The chemical problem at this site is to cover greasy and charged groups together. The target, a cyanophage baseplate Pam3 plug gp18 domain-containing protein from Peptostreptococcaceae, offers a strand where glutamates sit among hydrophobic residues, with aromatic rings nearby.

Target sequence: MNLDELTDTTLEEIEYLKIEKENIPYCFTYDYGKHIFEFEISYNEVNDFFTADLYLLEGINKIPIVIGEKIMLNQMLFKTKAYLNINLPKLIPYDFSENSKRAGFDEIDNIYLVVVKDVAI

Starting minibinder, 71 residues: SNERKINRLRFAVADGRLHIVVTERSADSDDERLLGEREVPLDREGMTPAELARRARRIAFEFAEEVERAQ

Predicted complex (target, then binder):
């Protein structure tokens, strides 16, 4: 099926990430804008929440941007660093079933880290 | 600890049908692999554009969840 051939439609494109709780702790790279980032995902067993560390990769350098960001439903990650002159990944943890009350261990499989697209003016 | 694939959900409503495509790509390339696709009835009649978009999005993500579980 080729969605680009539809003429009378609302077309949506959404990128997302999932947390693999069985593989924690883990890291991965993500190309966003003009940069390559590294995410490190961890879990706090005492208080039952997940965290993300964000690094900017520049050659052999791994530059910390955010450490220990708590992953919370409906809260954009890394927004406290929006003042930096760097286009950071914009992710919102979201539960499309609307059943989850928090992003804990039991709920995380139903939660999507949705990539927010910049809106052109 | 190294490569993560990014999922992409594309969907559109046309001719009373919702068309859904789920792909994955490498985080460091634009190469895409089809994970699943589905077409279901979804009529615009009696819905505002916002209601239609919301309902379409819900159905599309339910399908994406099914596709993810099949991996």
């Amino acid at each position: 099926m080729n969605l680009d051939e539809l003429t009378d439609t609302t077309l949506e494109e959404i990128e997302y990430l999932k947390i693999e709780k069985e593989n924690i702790p883990y890291c991965f790279t993500y190309d966003y804008g003009k940069h390559i980032f590294e995410f490190e995902i961890s879990y706090n067993e005492v208080n039952d929440f997940f965290t993300a560390d964000l690094y900017l990769l520049e050659g052999i350098n791994k530059i910390p941007i955010v450490i220990g960001e708590k992953i919370m439903l409906n809260q954009m990650l890394f927004k406290t660093k929006a003042y930096l002159n760097i286009n950071l990944p914009k992710l919102i943890p979201y539960d499309f079933s609307e059943n989850s009350k928090r992003a804990g261990f039991d709920e995380i499989d139903n939660i999507y880290l949705v990539v927010v697209k910049d809106v052109a003016i | 600890s190294n490569e993560r694939k990014i999922n992409r959900l594309r969907f559109a409503v046309a001719d009373g049908r919702l068309h859904i495509v789920v792909t994955e790509r490498s985080a460091d390339s634009d190469d895409e692999r089809l994970l699943g696709e589905r077409e279901v009835p979804l009529d615009r009649e009696g819905m505002t554009p916002a209601e239609l978009a919301r309902r379409a999005r819900r159905i599309a993500f339910e399908f994406a969840e099914e596709v993810e579980r099949a991996q």

The binder's first strand pairs with target Glu12, Ile14 and Tyr16, while its helix lies against target Phe96 and Tyr112. All structures and binding changes here come from computation, not experiment. Each variant mutates the binder's best design so far and is compared with it.

## Variant 1

What does R10P+V13I+F61N do?

Prediction: It is strongly deleterious, with no reliable binding mode. Binder Arg10 had paired with target Asp4, Val13 had hydrogen-bonded to target Thr9, and Phe61 had covered a hydrophobic patch. Proline plausibly distorts the pairing strand, though its effect is not isolated.

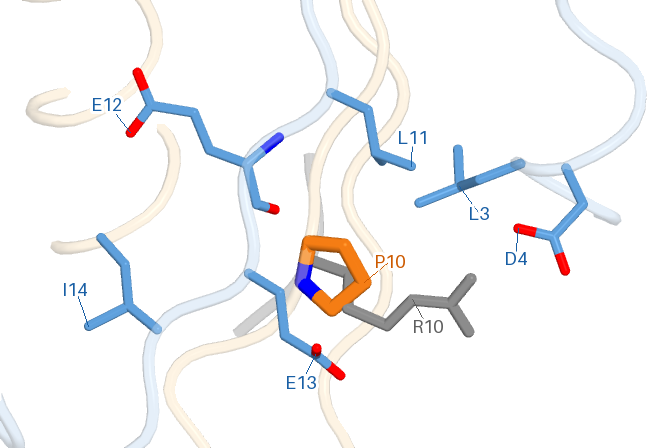
R10P overlaid on the earlier pose near target Asp4 and Glu13, with the old side chain gray, the new orange and target residues blue. Each close-up shows one of several predicted models, with close polar atoms joined by dashes; a bond that most other predictions lack is treated as absent in the text.

## Variant 2

How does L9P+I20L+E65Y fare?

Prediction: It is far inferior by the score, and its placement is uncertain. Binder Leu9 had bonded to the backbone of target Ile14, and Glu65 to target Tyr112; Ile20 had no lasting contact. Proline lacks the amide hydrogen used in strand pairing, making it the likeliest cause.

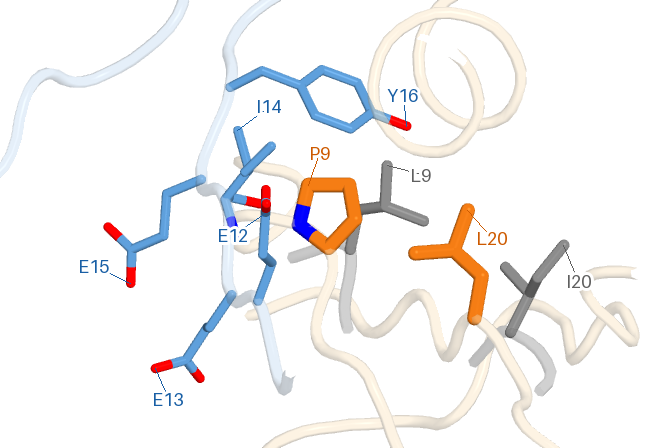
L9P and I20L overlaid on the earlier pose, with target Ile14 and Tyr16.

## Variant 3

What follows from R8L+R10E+A14L?

Prediction: The modelled interface deteriorates. Binder Leu8 cannot keep arginine's salt bridges to target Glu13 and Glu15. Glu10 loses the bridge to target Asp4 and brings negative charge beside target Glu13, probably causing repulsion. Leu14 only grazes the target.

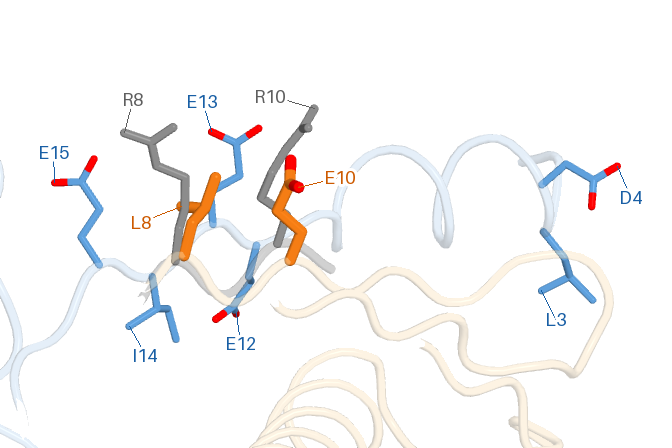
R8L and R10E with target Asp4, Glu13 and Glu15.

## Variant 4

What is the effect of R4Q?

Prediction: It greatly stabilizes the complex and is carried forward. In this binder loop, Arg4 had bridged to target Glu20. Gln4 still touches target Tyr26 and Phe28, adds Leu17, and hydrogen-bonds to Tyr26 and the Lys18 backbone. A shorter, neutral side chain seems to suit this partly hydrophobic spot.

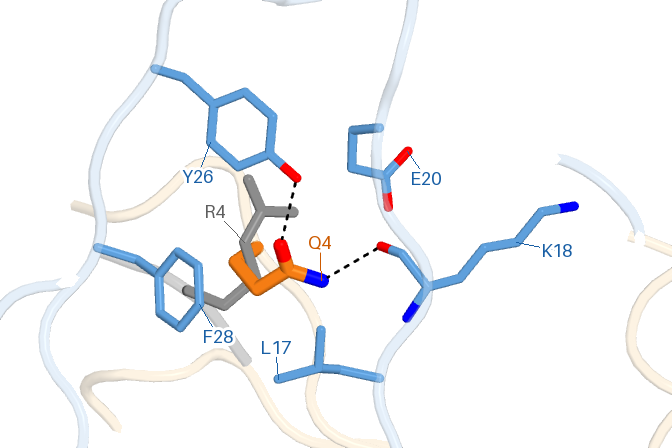
R4Q with target Leu17, Lys18, Glu20, Tyr26 and Phe28.

## Variant 5

How does D15G+A27S+E65I compare?

Prediction: It is superior by the score, and all three mutations stay. Binder Glu65 had sat near the like charge of target Asp95; Ile65 removes that charge and rests on target Phe96, Ser97 and Asn110. Binder Ser27 bonds to the target Asp31 backbone, while position 15 stays out of steady contact. Either new interaction could contribute, even as binder Gln4 loses both hydrogen bonds.

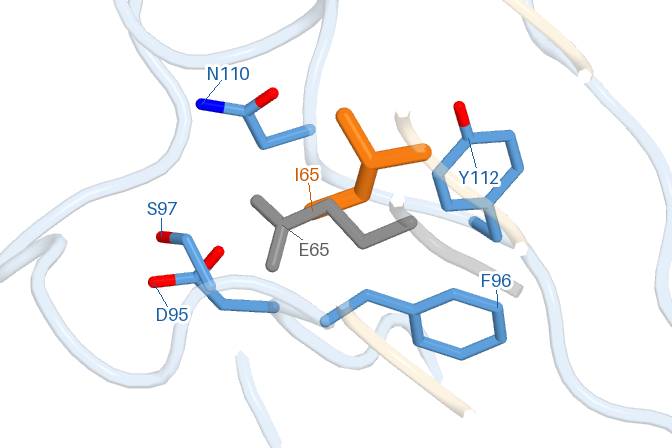
E65I with target Asp95, Phe96, Ser97 and Asn110.

## Variant 6

What happens with E3D+R8F+R10Q?

Prediction: The result is neutral, so it is not kept. Both binder arginines give up salt bridges, but Phe8 lies on target Glu15 and Gln10 hydrogen-bonds to target Glu13. Binder Asp3 avoids the nearby charge of target Asp31. These gains may offset the losses.

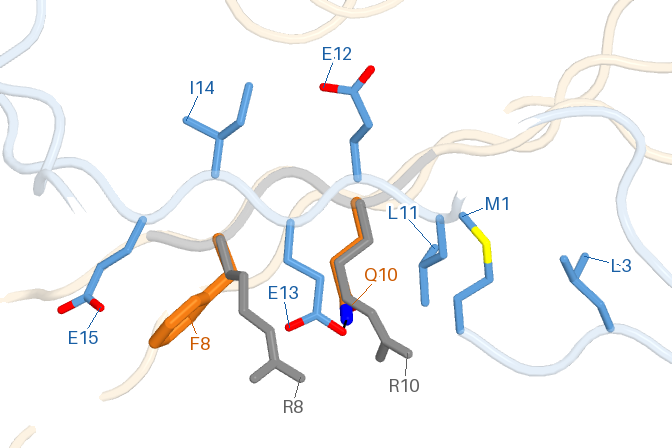
R10Q and R8F with target Glu13 and Glu15.

## Variant 7

Where does S1K+R10F+F11H lead?

Prediction: It is expected to hurt. Binder Lys1 gains a salt bridge to target Glu38, and His11 a hydrogen bond to target Glu12. However, Phe10 loses the bridge to target Asp4 and makes little contact, perhaps because it has no polar group for this acidic surface.

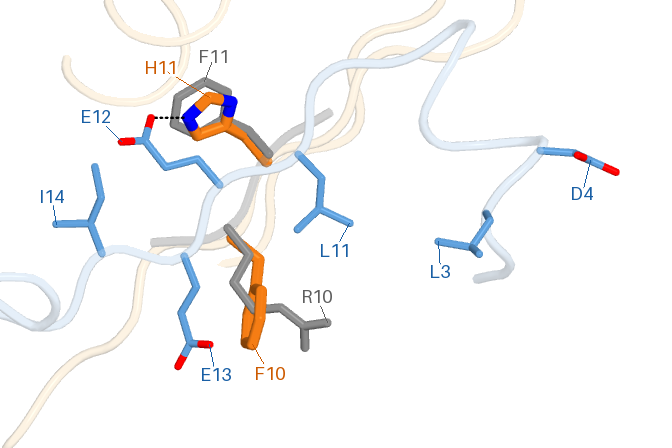
F11H and R10F with target Asp4, Glu12 and Glu13.

## Variant 8

Does I6T change anything?

Prediction: The score is essentially unchanged. On the binder's first strand, Thr6 keeps isoleucine's contacts with target Glu15 and Leu17 but no longer reaches Tyr30. A smaller branched side chain appears sufficient.

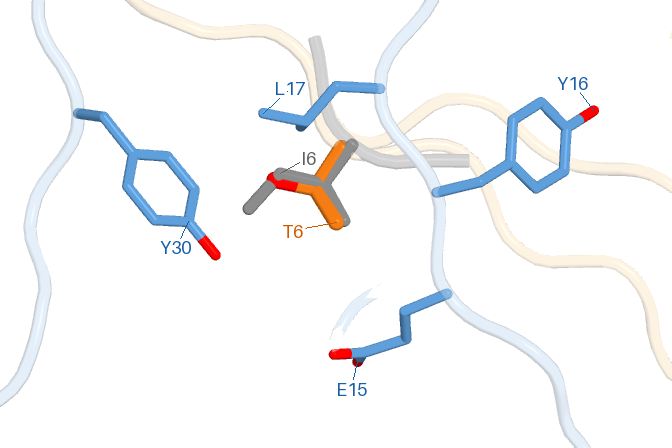
I6T with target Glu15, Leu17 and Tyr30.

## Variant 9

And N7V?

Prediction: This mutation destabilizes the complex. Binder Val7 pairs with the backbone of target Tyr16 and lies against that residue, just as asparagine did. Contacts elsewhere are both gained and lost, leaving no clear explanation.

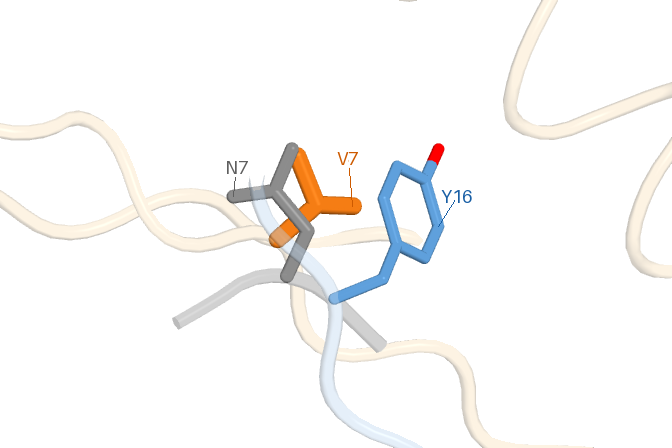
N7V with target Tyr16.

## Variant 10

What does I6V+F11W+E68R bring?

Prediction: The modelled interface improves, and this becomes the best design so far. On the binder helix, Glu68 had bonded to target Tyr16 and Lys18. Arg68 bridges to target Glu20 and Asp109 and bonds to the Ile19 and Asp109 backbones, a plausible match of charge and reach. Binder Trp11 adds contact with target Ile14, while Val6 lets go of target Tyr30. The credit cannot be divided.

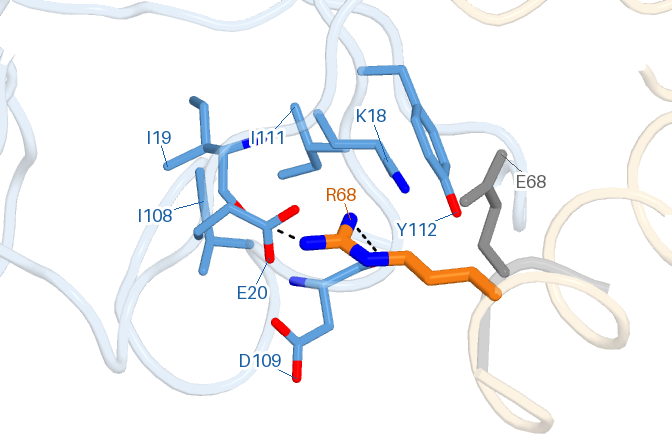
E68R with target Lys18, Ile19, Glu20 and Asp109.

## Variant 11

How does A12M perform?

Prediction: It is neutral. Binder Met12 leans on target Leu11 as alanine did, so the longer side chain finds no new partner.

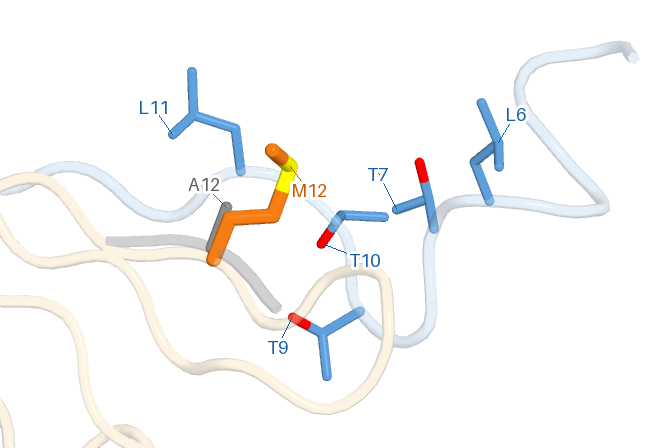
A12M with target Leu6 and Leu11.

## Variant 12

What comes of N7Y+V22E+F61N?

Prediction: The modelled interface holds about level. Binder Tyr7 keeps the pairing with target Tyr16, and Glu22, on the second strand, adds a hydrogen bond to it. That may compensate for binder Asn61, which retains target Phe96 but loses Ile14 and Tyr94.

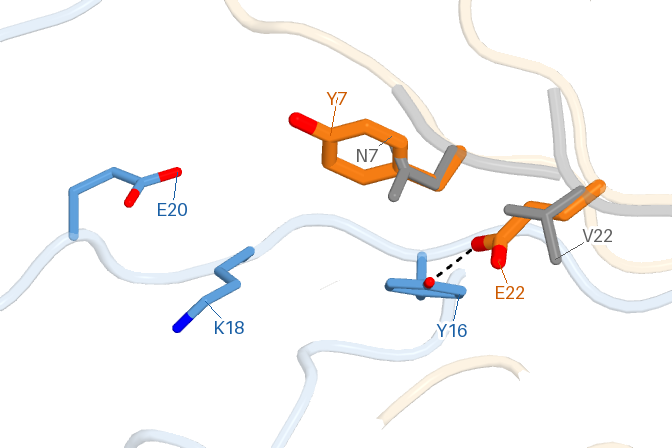
N7Y and V22E with target Tyr16 and Lys18.

## Variant 13

What about A12G+A14D+A64Y?

Prediction: It is expected to hurt badly. Binder Gly12 only brushes target Leu11, Asp14 puts charge against target Leu6, and Tyr64 moves from alanine's contact with target Phe96 to Tyr16 and Tyr112. A looser strand, misplaced charge or crowding by the helix could each contribute.

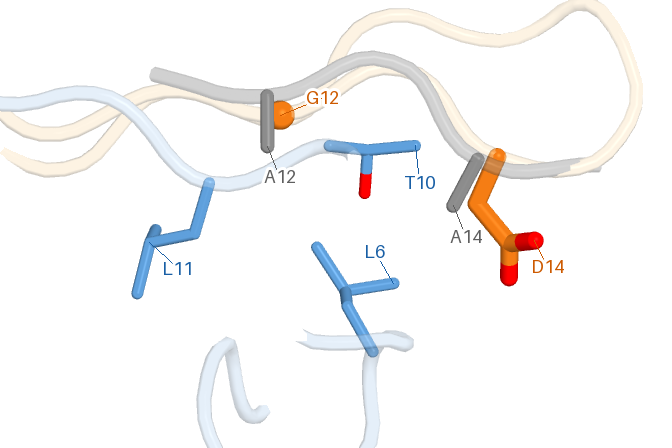
A12G and A14D with target Leu6 and Leu11, the old binder overlaid on the new pose.

## Variant 14

How does N7G+R8T+F61M rank?

Prediction: It scores about the same. Binder Gly7 preserves the backbone bond to target Tyr16, Thr8 gives up the bridges to target Glu13 and Glu15, and Met61 still covers target Tyr94 and Phe96. New helix contacts with target Tyr112 may balance the losses.

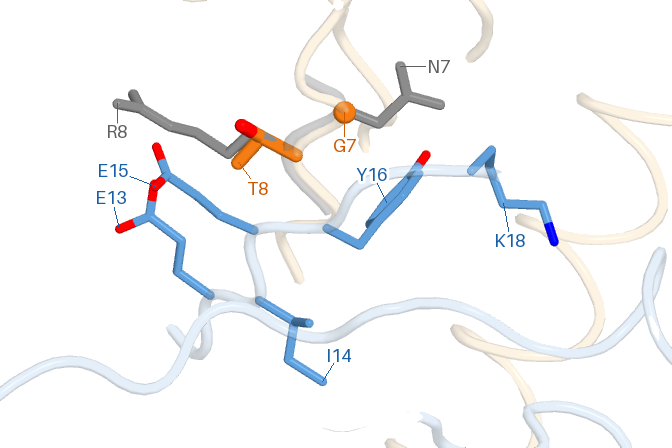
R8T and N7G with target Glu13, Glu15 and Tyr16.

## Variant 15

What does V13N+R68K+R69A do?

Prediction: It neither helps nor hurts appreciably. Binder Lys68 loses arginine's salt bridges but keeps the bonds to the target Ile19 and Asp109 backbones, suggesting the bridges are dispensable. Binder Asn13 drops the bond to target Thr9, and Ala69 loses only a glancing contact.

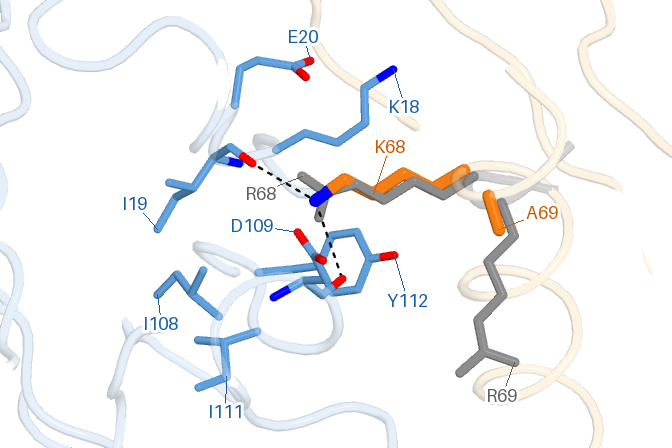
R68K and R69A with target Ile19, Glu20 and Asp109.

## Variant 16

What results from N7L+W11D+V13N?

Prediction: The complex is strongly destabilized, and the binder shifts. Binder Asp11 loses tryptophan's pairing with target Glu12 and its cover of Ile14. Leu7 keeps asparagine's contacts, and V13N was tolerated in the previous variant, so an acid beside target Glu12 is the leading suspect.

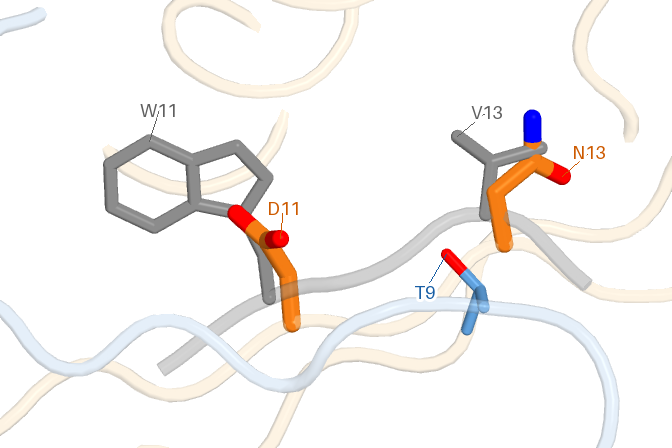
W11D and V13N with target Thr9, the old binder overlaid on the new pose.

## Variant 17

How does L9G fare?

Prediction: It is deleterious. Binder Gly9 retains the backbone bond to target Ile14, but binder Asn2 and Glu3 lose their bonds to target Thr29. Glycine may make the strand too flexible or remove support from the binder's core.

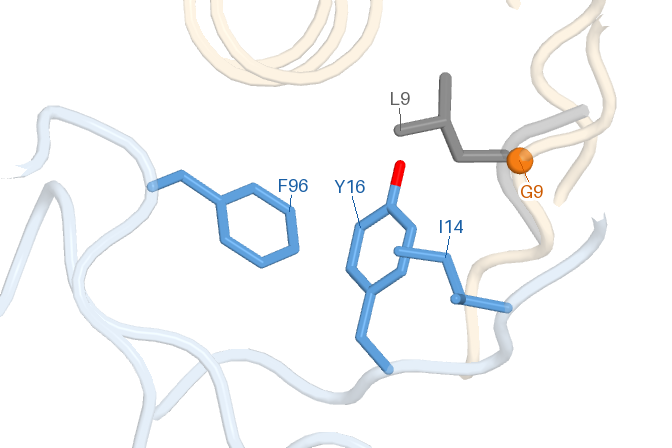
L9G with target Ile14, Tyr16 and Phe96.

## Variant 18

Does L52N matter?

Prediction: It is neutral. Neither leucine nor asparagine at this binder helix position makes sustained contact with the target.

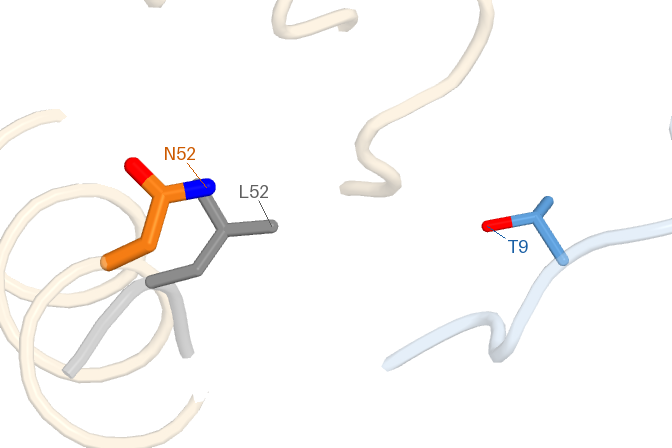
L52N with target Thr9.

## What this target wants

The best design overall is variant 10, carrying R4Q+I6V+F11W+D15G+A27S+E65I+E68R. It is far superior to the start by the score, with a confidently modelled interface.

Final sequence: SNEQKVNRLRWAVAGGRLHIVVTERSSDSDDERLLGEREVPLDREGMTPAELARRARRIAFEFAIEVRRAQ

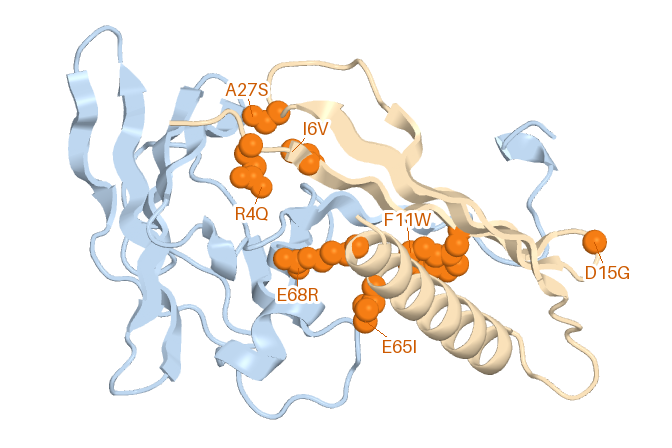
The final complex, target pale blue and binder pale orange, with mutated side chains as orange spheres.

The predictions favor an intact strand, with binder positions 7, 9 and 11 paired to target Tyr16, Ile14 and Glu12. They support asparagine over valine at 7, leucine at 9 and a large aromatic at 11. Binder positions 8 and 10 face target acids, where arginine fits, although some uncharged replacements are tolerated in combination.

Glutamine at binder position 4, against target Leu17 and Phe28, is the clearest single predicted gain. On the helix, the favored design sets hydrophobic residues at 61, 64 and 65 against target Phe96, with a long, basic side chain at 68 reaching the target Ile19 and Asp109 backbones. Evidence for these helix choices comes from combined mutations.

The predictions argue against proline in the pairing strand and glycine at binder position 9. Less certainly, they also disfavor glycine at 12, a bulky ring at 64, and acids at 10, 11 or 14.